Target, a dihydrofolate reductase from the Bacteroidota/Chlorobiota group: MVKEKLKRIIISAVSANGVIGSNNKIPWHSKEELKHFKNTTFGHPVLMGRKTFQSLDNVLEGRLNIVISARKITDKNVLTFSSVGKAYQYLRKNKYEKVYICGGGRIYRNTVRHAEEMIISWMNFNTQGNIYFPKINKAKWKIINEEQFKDFVVKYYLRI

Starting nanobody: QVQLQESGGGLVQPGGSLRLSCAASGSLDDDNIRGWYRQDPGKGRELVALIITNGKAAYAGSVKGRFTISRDNAKNTVYLEMSSLKPEDTAVYYCNALDPSSRGSNISFWGQGTQVTVSS

Modelled complex:
């Protein structure tokens, strides 16, 4: 018997034209979107690629920070794994119920095929960028809820 | 200027319980994070628990299941209910408030600390 089911949840903020990054940076700032991200992920593991982690000013407080990288990151609040699969194995062994997958583009591409849910903040503007969120296959994803904010809408997707 | 005042520390036997309180005065953004840290002499401060305004909490592994953080937003007060206390929990406990700033950084405010001693 599998001891627990780890729910793998993609969370992202995406411009109206699909951009999640430009020159290794998030090319916009939304205080309310950052608050939504914090409120949603607080108390749960967050998983990201090395470049995404390096773009943060600090570790994400109140969350177990998991970084996918060949090189270990020296911070007692950060766990490093060489692959997403190894991170999942660790989380299952330690009985975590959820993990939020927070990017970047390579991590999203590698995880969208096995994530059970997505929570995507669709910003109401276009922006220029060179890193895009993966194309969403509408045959495999159903929108089950939406939450409207002033400058974005959060869409909740369940894998069909 | 934000000021934090802890209370509730003391001496207890192993297996005992204590409740710490931390009242905040001054202006905190309503999107703040409140928390408890602890420190042994000569060592750095170690996270114990954090709580956000909507009541969601995060705990250090060493205290999960034994400690409970809560907050009363109307009183600007956070609590740490500690049970099943062990000698390893002996430390000065500091309350903390993290006030948000741009780009995910937070400004920290600290209380003066309250001693918790777990000894037979």
């Amino acid at each position: 018997m599998v001891k627990e089911k780890l729910k793998r949840i993609i969370i992202s903020a995406v411009s109206a034209n699909g951009v999640i990054g430009s020159n290794n940076k998030i090319p916009w700032h939304s205080k309310e979107e950052l608050k939504h991200f914090k409120n949603t992920t607080f108390g749960h593991p967050v998983l990201m690629g090395r470049k995404t982690f390096q773009s943060l000013d600090n570790v994400l407080e109140g969350r177990l920070n998991i970084v996918i990288s060949a090189r270990k990151i020296t911070d007692k609040n950060v766990l490093t794994f060489s692959s997403v699969g190894k991170a999942y194995q660790y989380l299952r062994k330690n009985k975590y119920e959820k993990v939020y997958i927070c990017g970047g583009g390579r991590i999203y591409r590698n995880t969208v095929r096995h994530a059970e849910e997505m929570i995507i903040s669709w910003m109401n503007f276009n922006t220029q960028g060179n890193i895009y969120f993966p194309k969403i296959n509408k045959a495999k994803w159903k929108i089950i809820n939406e939450e409207q904010f002033k400058d974005f809408v959060v869409k909740y997707y369940l894998r069909i | 200027q934000v000021q934090l005042q802890e209370s509730g520390g003391g001496l207890v036997q192993p297996g005992g319980s204590l409740r710490l309180s931390c009242a905040a005065s001054g202006s905190l953004d309503d999107d703040n994070i409140r928390g408890w840290y602890r420190q042994d002499p000569g060592k750095g401060r170690e996270l114990v628990a954090l709580i956000i305004t909507n009541g969601k909490a995060a705990y250090a592994g060493s205290v999960k299941g034994r400690f409970t953080i809560s907050r009363d937003n109307a009183k600007n007060t956070v609590y740490l209910e500690m049970s099943s206390l062990k000698p390893e929990d002996t430390a000065v406990y500091y309350c903390n408030a993290l006030d948000p700033s741009s780009r995910g950084s937070n400004i920290s405010f600290w209380g003066q600390g309250t001693q918790v001693t777990v000894s037979s």

Both chains are numbered sequentially, without an antibody numbering scheme. The site spans a target helix carrying Lys35, Lys38 and Asn39, the adjoining Phe42, and a loop containing Asp57, Glu61 and Gly62. The nanobody's CDR1 and CDR2 loops meet the helix and Phe42, while CDR2 and CDR3 reach the target loop.

All structures and binding effects here are computed, not measured. Each candidate makes replacements in the nanobody and is compared with the working design, the best so far.

## Candidate 1

Ala58Ile/Asn106Asp ranks far lower, with no reliable binding pose. Ala58 rested against target Gly62, and Asn106 hydrogen-bonded to target Glu61. Aspartate would put a negative charge beside that glutamate, though crowding by isoleucine could also matter.

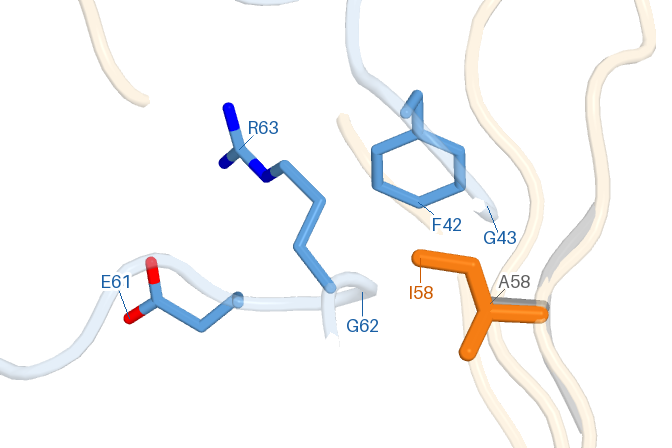
Ala58Ile laid onto the earlier pose near target Phe42 and Gly62, with the old side chain gray, the new orange and target residues blue. Dashes in these pictures mark polar contacts in a single prediction; a bond that most other predictions lack is treated as absent in the text.

## Candidate 2

With Asp29Glu/Lys56Ile, the modelled interface deteriorates sharply and the pose becomes uncertain. Asp29 only grazed target Lys31, but Lys56 hydrogen-bonded to the backbone of target Asn39, which an isoleucine side chain cannot do.

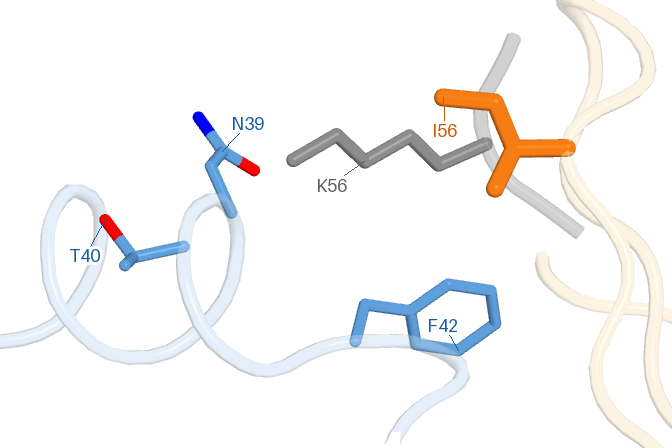
Lys56Ile near target Asn39 and Phe42.

## Candidate 3

The predicted effect of Ser102Lys/Ser105Trp is strongly negative, leaving no dependable pose. Ser102 brushed target His29 and Asp57, and Ser105 hydrogen-bonded to Asp57. Both replacements are much larger and may not fit.

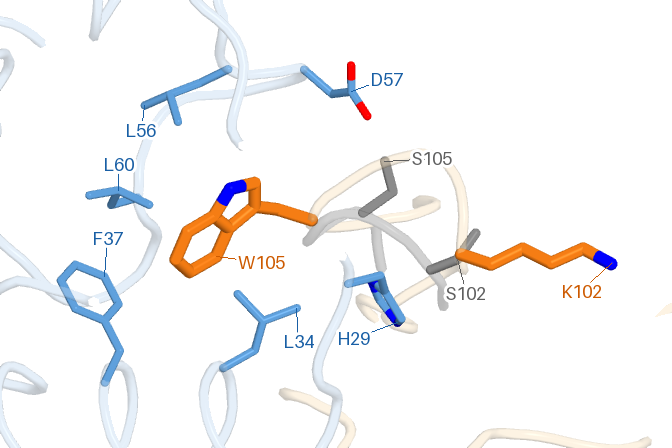
Ser102Lys/Ser105Trp near target His29, Leu56 and Asp57.

## Candidate 4

Ala57Pro/Ser102Asp ranks much lower and cannot be placed with confidence. The old residues made only glancing contacts, Ala57 with target Phe42 and Gly43. Proline may distort CDR2, or the new aspartate may repel target Asp57.

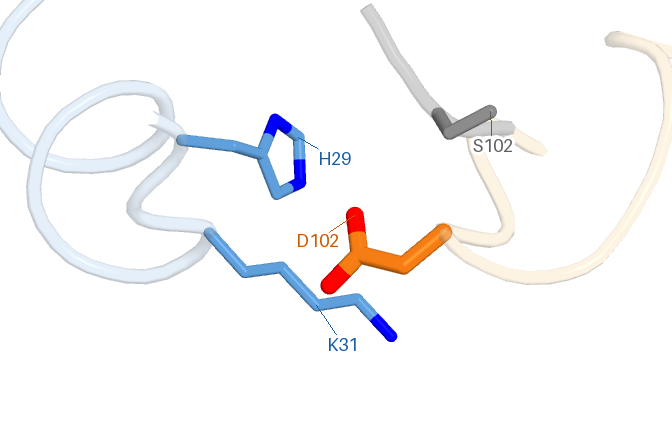
Ser102Asp laid onto the earlier pose near target His29 and Lys31.

## Candidate 5

Leu50Ser/Asn54Val has a large negative predicted effect, and its pose is unresolved. Leu50 lay against target Phe42 and Glu61, a surface that small, polar serine would cover poorly. Asn54 hardly reached target Asn39.

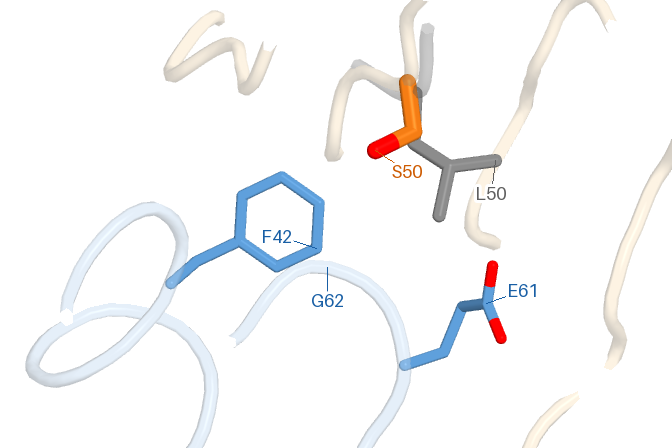
Leu50Ser near target Phe42 and Glu61.

## Candidate 6

For Asp31Gly/Ser105Thr, the modelled interface deteriorates badly, without a trustworthy pose. Asp31 leaned on target Lys35 and held Lys38 through a salt bridge and a backbone hydrogen bond. Glycine forfeits the charge pairing, whereas threonine keeps a hydroxyl that might still reach target Asp57.

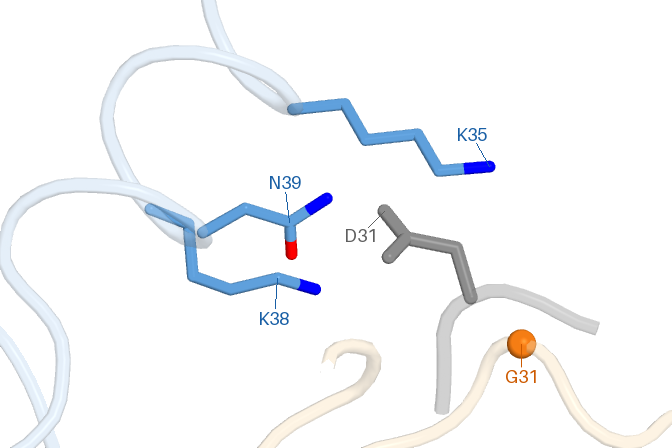
Asp31Gly laid onto the earlier pose near target Lys35 and Lys38.

## Candidate 7

Ala57Gly/Leu98Tyr ranks far lower, and no clear pose emerges. Leu98 sat against target Glu61, where tyrosine needs more room. Glycine may also loosen CDR2.

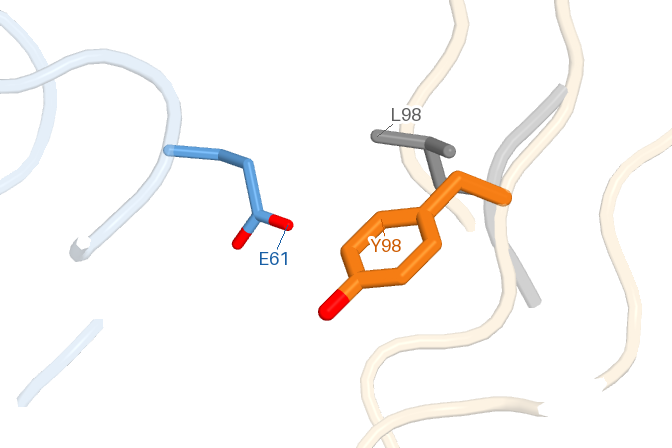
Leu98Tyr laid onto the earlier pose beside target Glu61.

## Candidate 8

The predicted effect of Leu50Ile/Arg103Ala is heavily negative, with the pose in doubt. Isoleucine branches closer to the backbone than leucine, which could disturb packing on target Phe42 and Glu61. Arg103 only skimmed target Ile26, so its contacts explain little.

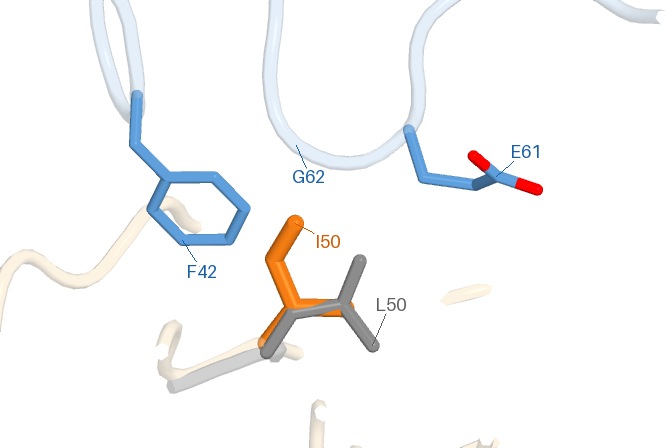
Leu50Ile laid onto the earlier pose near target Phe42 and Glu61.

## Candidate 9

Ile33Leu/Leu50Tyr ranks much lower, lacking a convincing pose. Both original side chains pressed on target Phe42. Their replacements can also pack against a ring, so shape may be the difficulty.

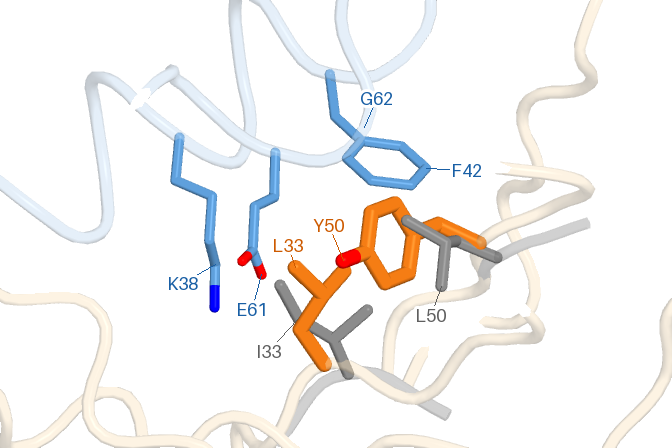
Ile33Leu/Leu50Tyr near target Lys38, Phe42 and Glu61.

## Candidate 10

Under Ile33Lys/Ala58Val, the modelled interface deteriorates severely and has no settled pose. Lysine brings a charge to where Ile33 met target Phe42, close to the positive Lys38. Valine adds bulk by target Gly62. The starting nanobody remains the working design.

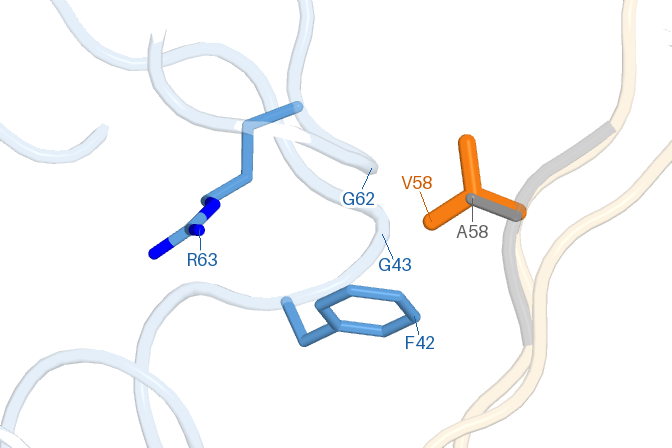
Ala58Val laid onto the earlier pose near target Phe42 and Gly62.

## Candidate 11

Thr53Ser/Gly104Trp ranks higher and becomes the working design. Neither old residue had a steady target contact. Ser53 just brushes target Lys35 and Asn39, but Trp104 nestles against target Leu34, Phe37, Leu56, Asp57 and Leu60. Covering this largely hydrophobic patch probably drives the gain, though tryptophan is not tested alone.

Binder Arg103 also gains contact with target His29 and a hydrogen bond to the Trp28 backbone. Meanwhile, binder Ile33 and Leu50 leave target Phe42, and Ala58 leaves Gly62.

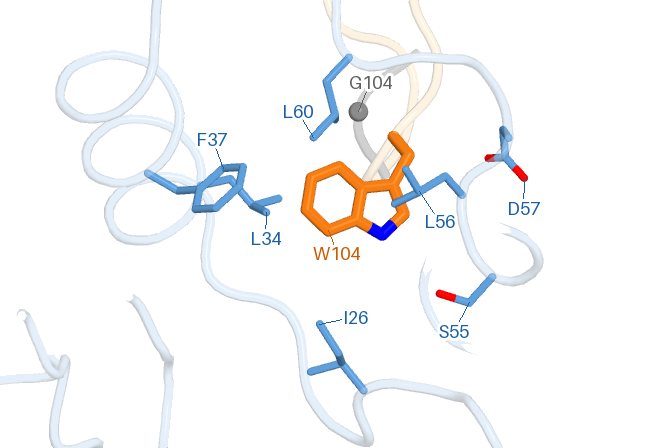
Gly104Trp among target Leu34, Phe37, Leu56 and Leu60.

## Candidate 12

Asp30Asn/Ser105Gly has a strongly negative predicted effect, and the pose is no longer reliable. Glycine removes the hydroxyl of Ser105, which hydrogen-bonded to target Asp57. Asparagine removes a negative charge lightly touching target Lys31.

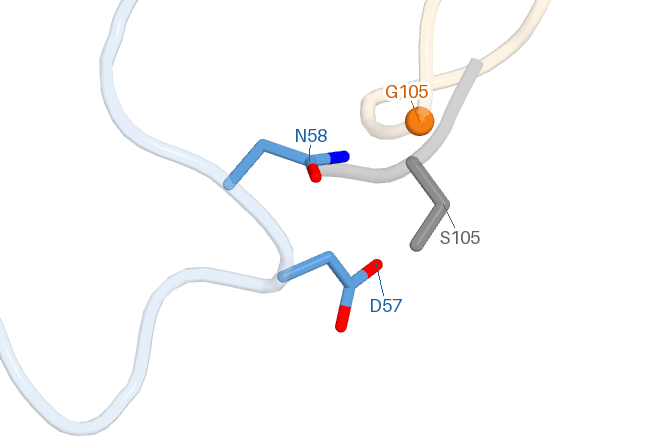
Ser105Gly near target Asp57 and Asn58.

## Candidate 13

Ile33Val/Leu50Phe ranks far lower, with no credible pose. In the working design, Ile33 rests on target Lys38 and Leu50 on target Glu61. Valine may fall short, or phenylalanine may crowd its neighbours.

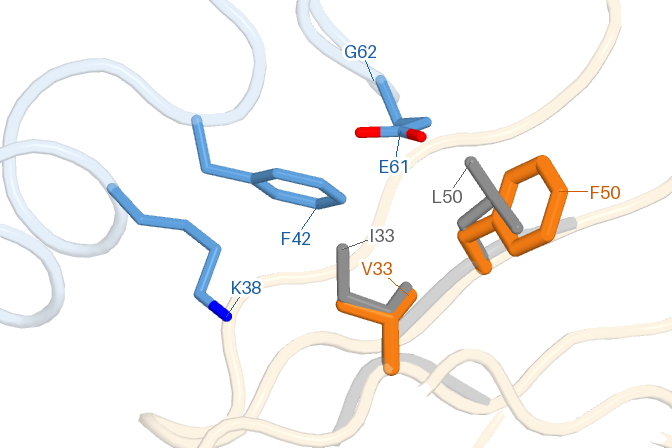
Ile33Val/Leu50Phe laid onto the earlier pose near target Lys38, Phe42 and Glu61.

## Candidate 14

With Arg34Met/Ala58Val, the modelled interface improves, and both replacements are kept. Binder position 34 has no steady target contact before or after. Ala58 had shifted onto target Phe42, and valine offers that ring more hydrophobic surface.

Binder Ile33 returns to Phe42, and Lys56 trades its hydrogen bond to target Asn39 for bonds to the Phe42 backbone and His44. Binder Asp31 loses its backbone bond to target Lys38, and Trp104 leaves target Phe37. Valine's poor showing in candidate 10 may therefore reflect the accompanying lysine or the earlier pose.

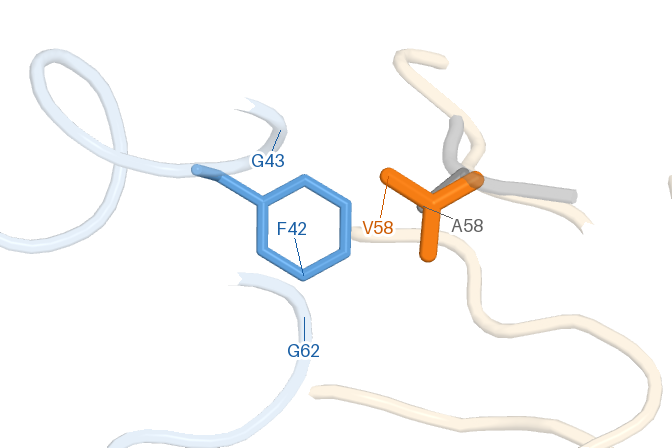
Ala58Val near target Phe42, Gly43 and Gly62.

## Candidate 15

The predicted effect of Leu98Val/Asn106Ser is positive, making this the working design. Val98 retains the packing on target Glu61. Ser106 keeps a hydrogen bond to Glu61 and also bonds to target Asn58 through both side chain and backbone. Smaller residues may let CDR3 settle closer.

Binder Ile52 gains contact with target Lys38, and Arg103 with target Ser12, while Ser105 gives up its packing against target Asp57.

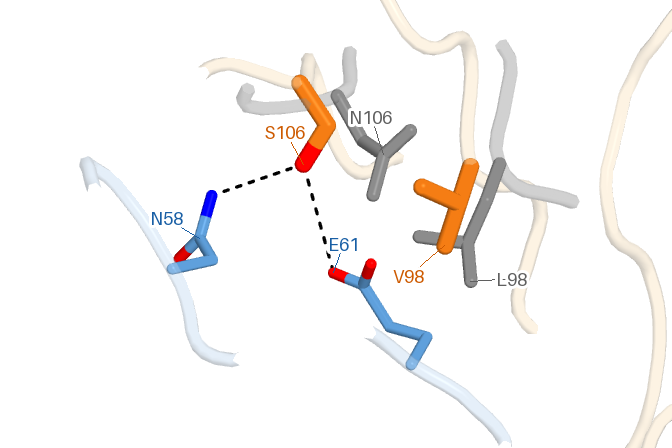
Leu98Val/Asn106Ser beside target Asn58 and Glu61.

## Candidate 16

Val98Ile/Ser108Thr leaves the ranking essentially unchanged and is not kept. Isoleucine sits against target Glu61 as valine did. Thr108 merely grazes that residue, where Ser108 had no steady contact, so the extra methyl groups seem to add little.

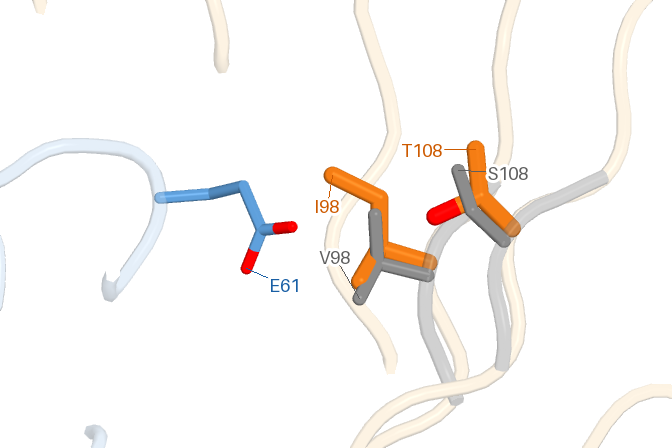
Val98Ile/Ser108Thr beside target Glu61.

## Candidate 17

With Asn32Phe/Val98Tyr, the modelled interface deteriorates greatly. Phe32 loses the faint contact Asn32 had with target Lys38, while Tyr98 still lies against target Glu61.

New hydrogen bonds link binder Asp31 to target Lys38, Tyr37 to Glu61 and Ser106 to Asp57. However, binder Trp104 and Ser105 lose their bonds to target Asp57, and Arg103 leaves target Ser12. Tyrosine may displace CDR3, which would fit candidate 7, but neither candidate isolates it.

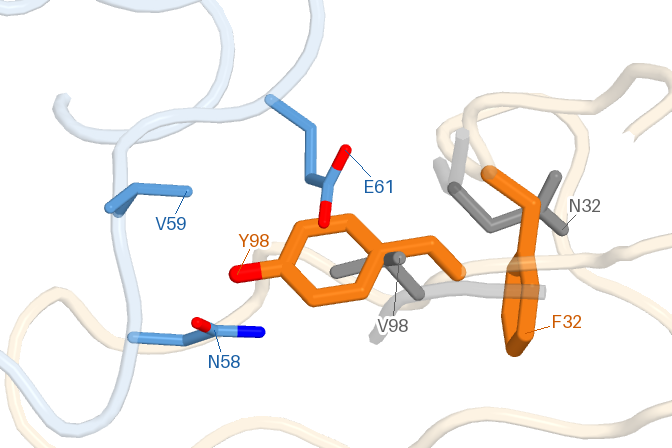
Asn32Phe/Val98Tyr with target Asn58, Val59 and Glu61.

## Candidate 18

Val98Leu/Arg103Tyr ranks lower. Leucine maintains contact with target Glu61. Arg103 lay along target Ser12, Ile26, Leu34 and Phe37 and formed a salt bridge with target Glu33. Tyrosine preserves most of the packing but offers Glu33 a neutral hydrogen bond, plausibly a weaker substitute.

Binder Ser105 and Ser106 lose hydrogen bonds to target Asp57 and Glu61 respectively, and Leu50 leaves target Phe42. New packing by Ser105 on Asp57 and a bond from binder Tyr37 to Glu61 apparently do not compensate.

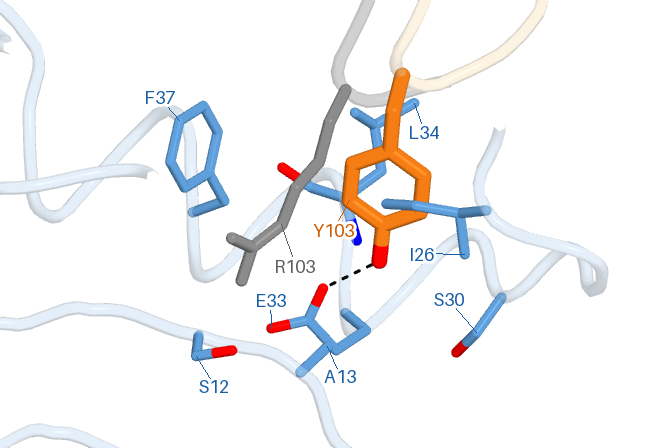
Arg103Tyr among target Ile26, Glu33, Leu34 and Phe37.

## What this target wants

Candidate 15 is the best overall. It carries Arg34Met/Thr53Ser/Ala58Val/Leu98Val/Gly104Trp/Asn106Ser and ranks far higher than the start, with a confidently predicted interface.

Final nanobody: QVQLQESGGGLVQPGGSLRLSCAASGSLDDDNIMGWYRQDPGKGRELVALIISNGKAVYAGSVKGRFTISRDNAKNTVYLEMSSLKPEDTAVYYCNAVDPSSRWSSISFWGQGTQVTVSS

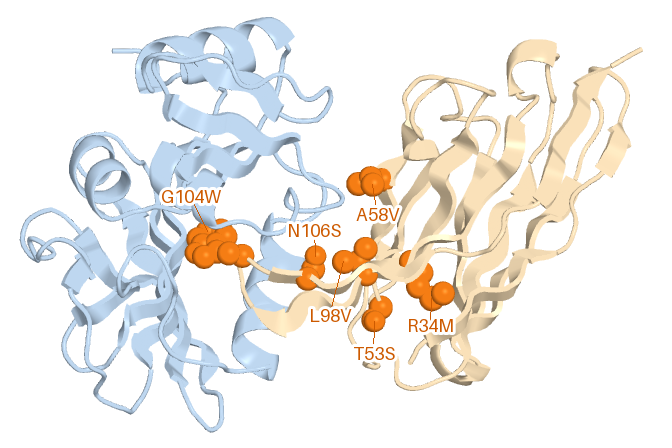
The final complex, with the target pale blue, the binder pale orange and replaced side chains as orange spheres.

The predictions favor a large aromatic residue at binder position 104, where tryptophan finally contacts target Ile26, Thr52, Ser55, Leu56 and Cys102. Next to it, arginine at 103 combines hydrophobic packing with a charge matching target Glu33. Small hydrogen-bonding residues at 105 and 106 suit the target's Asp57, Asn58 and Glu61, with a compact aliphatic residue at 98.

Around target Phe42, they favor the binder's aliphatic Ile33, Leu50, Ile52 and Val58, with Lys56 supplying hydrogen bonds. Acidic residues at binder positions 29 and 31 pair with target Lys31 and Lys38.

Since replacements always came in pairs, individual blame is uncertain. Still, the predictions argue against changing binder Ile33, Leu50 or Ser105, placing tyrosine at 98, introducing acids beside target Asp57 and Glu61, or giving up the salt bridges.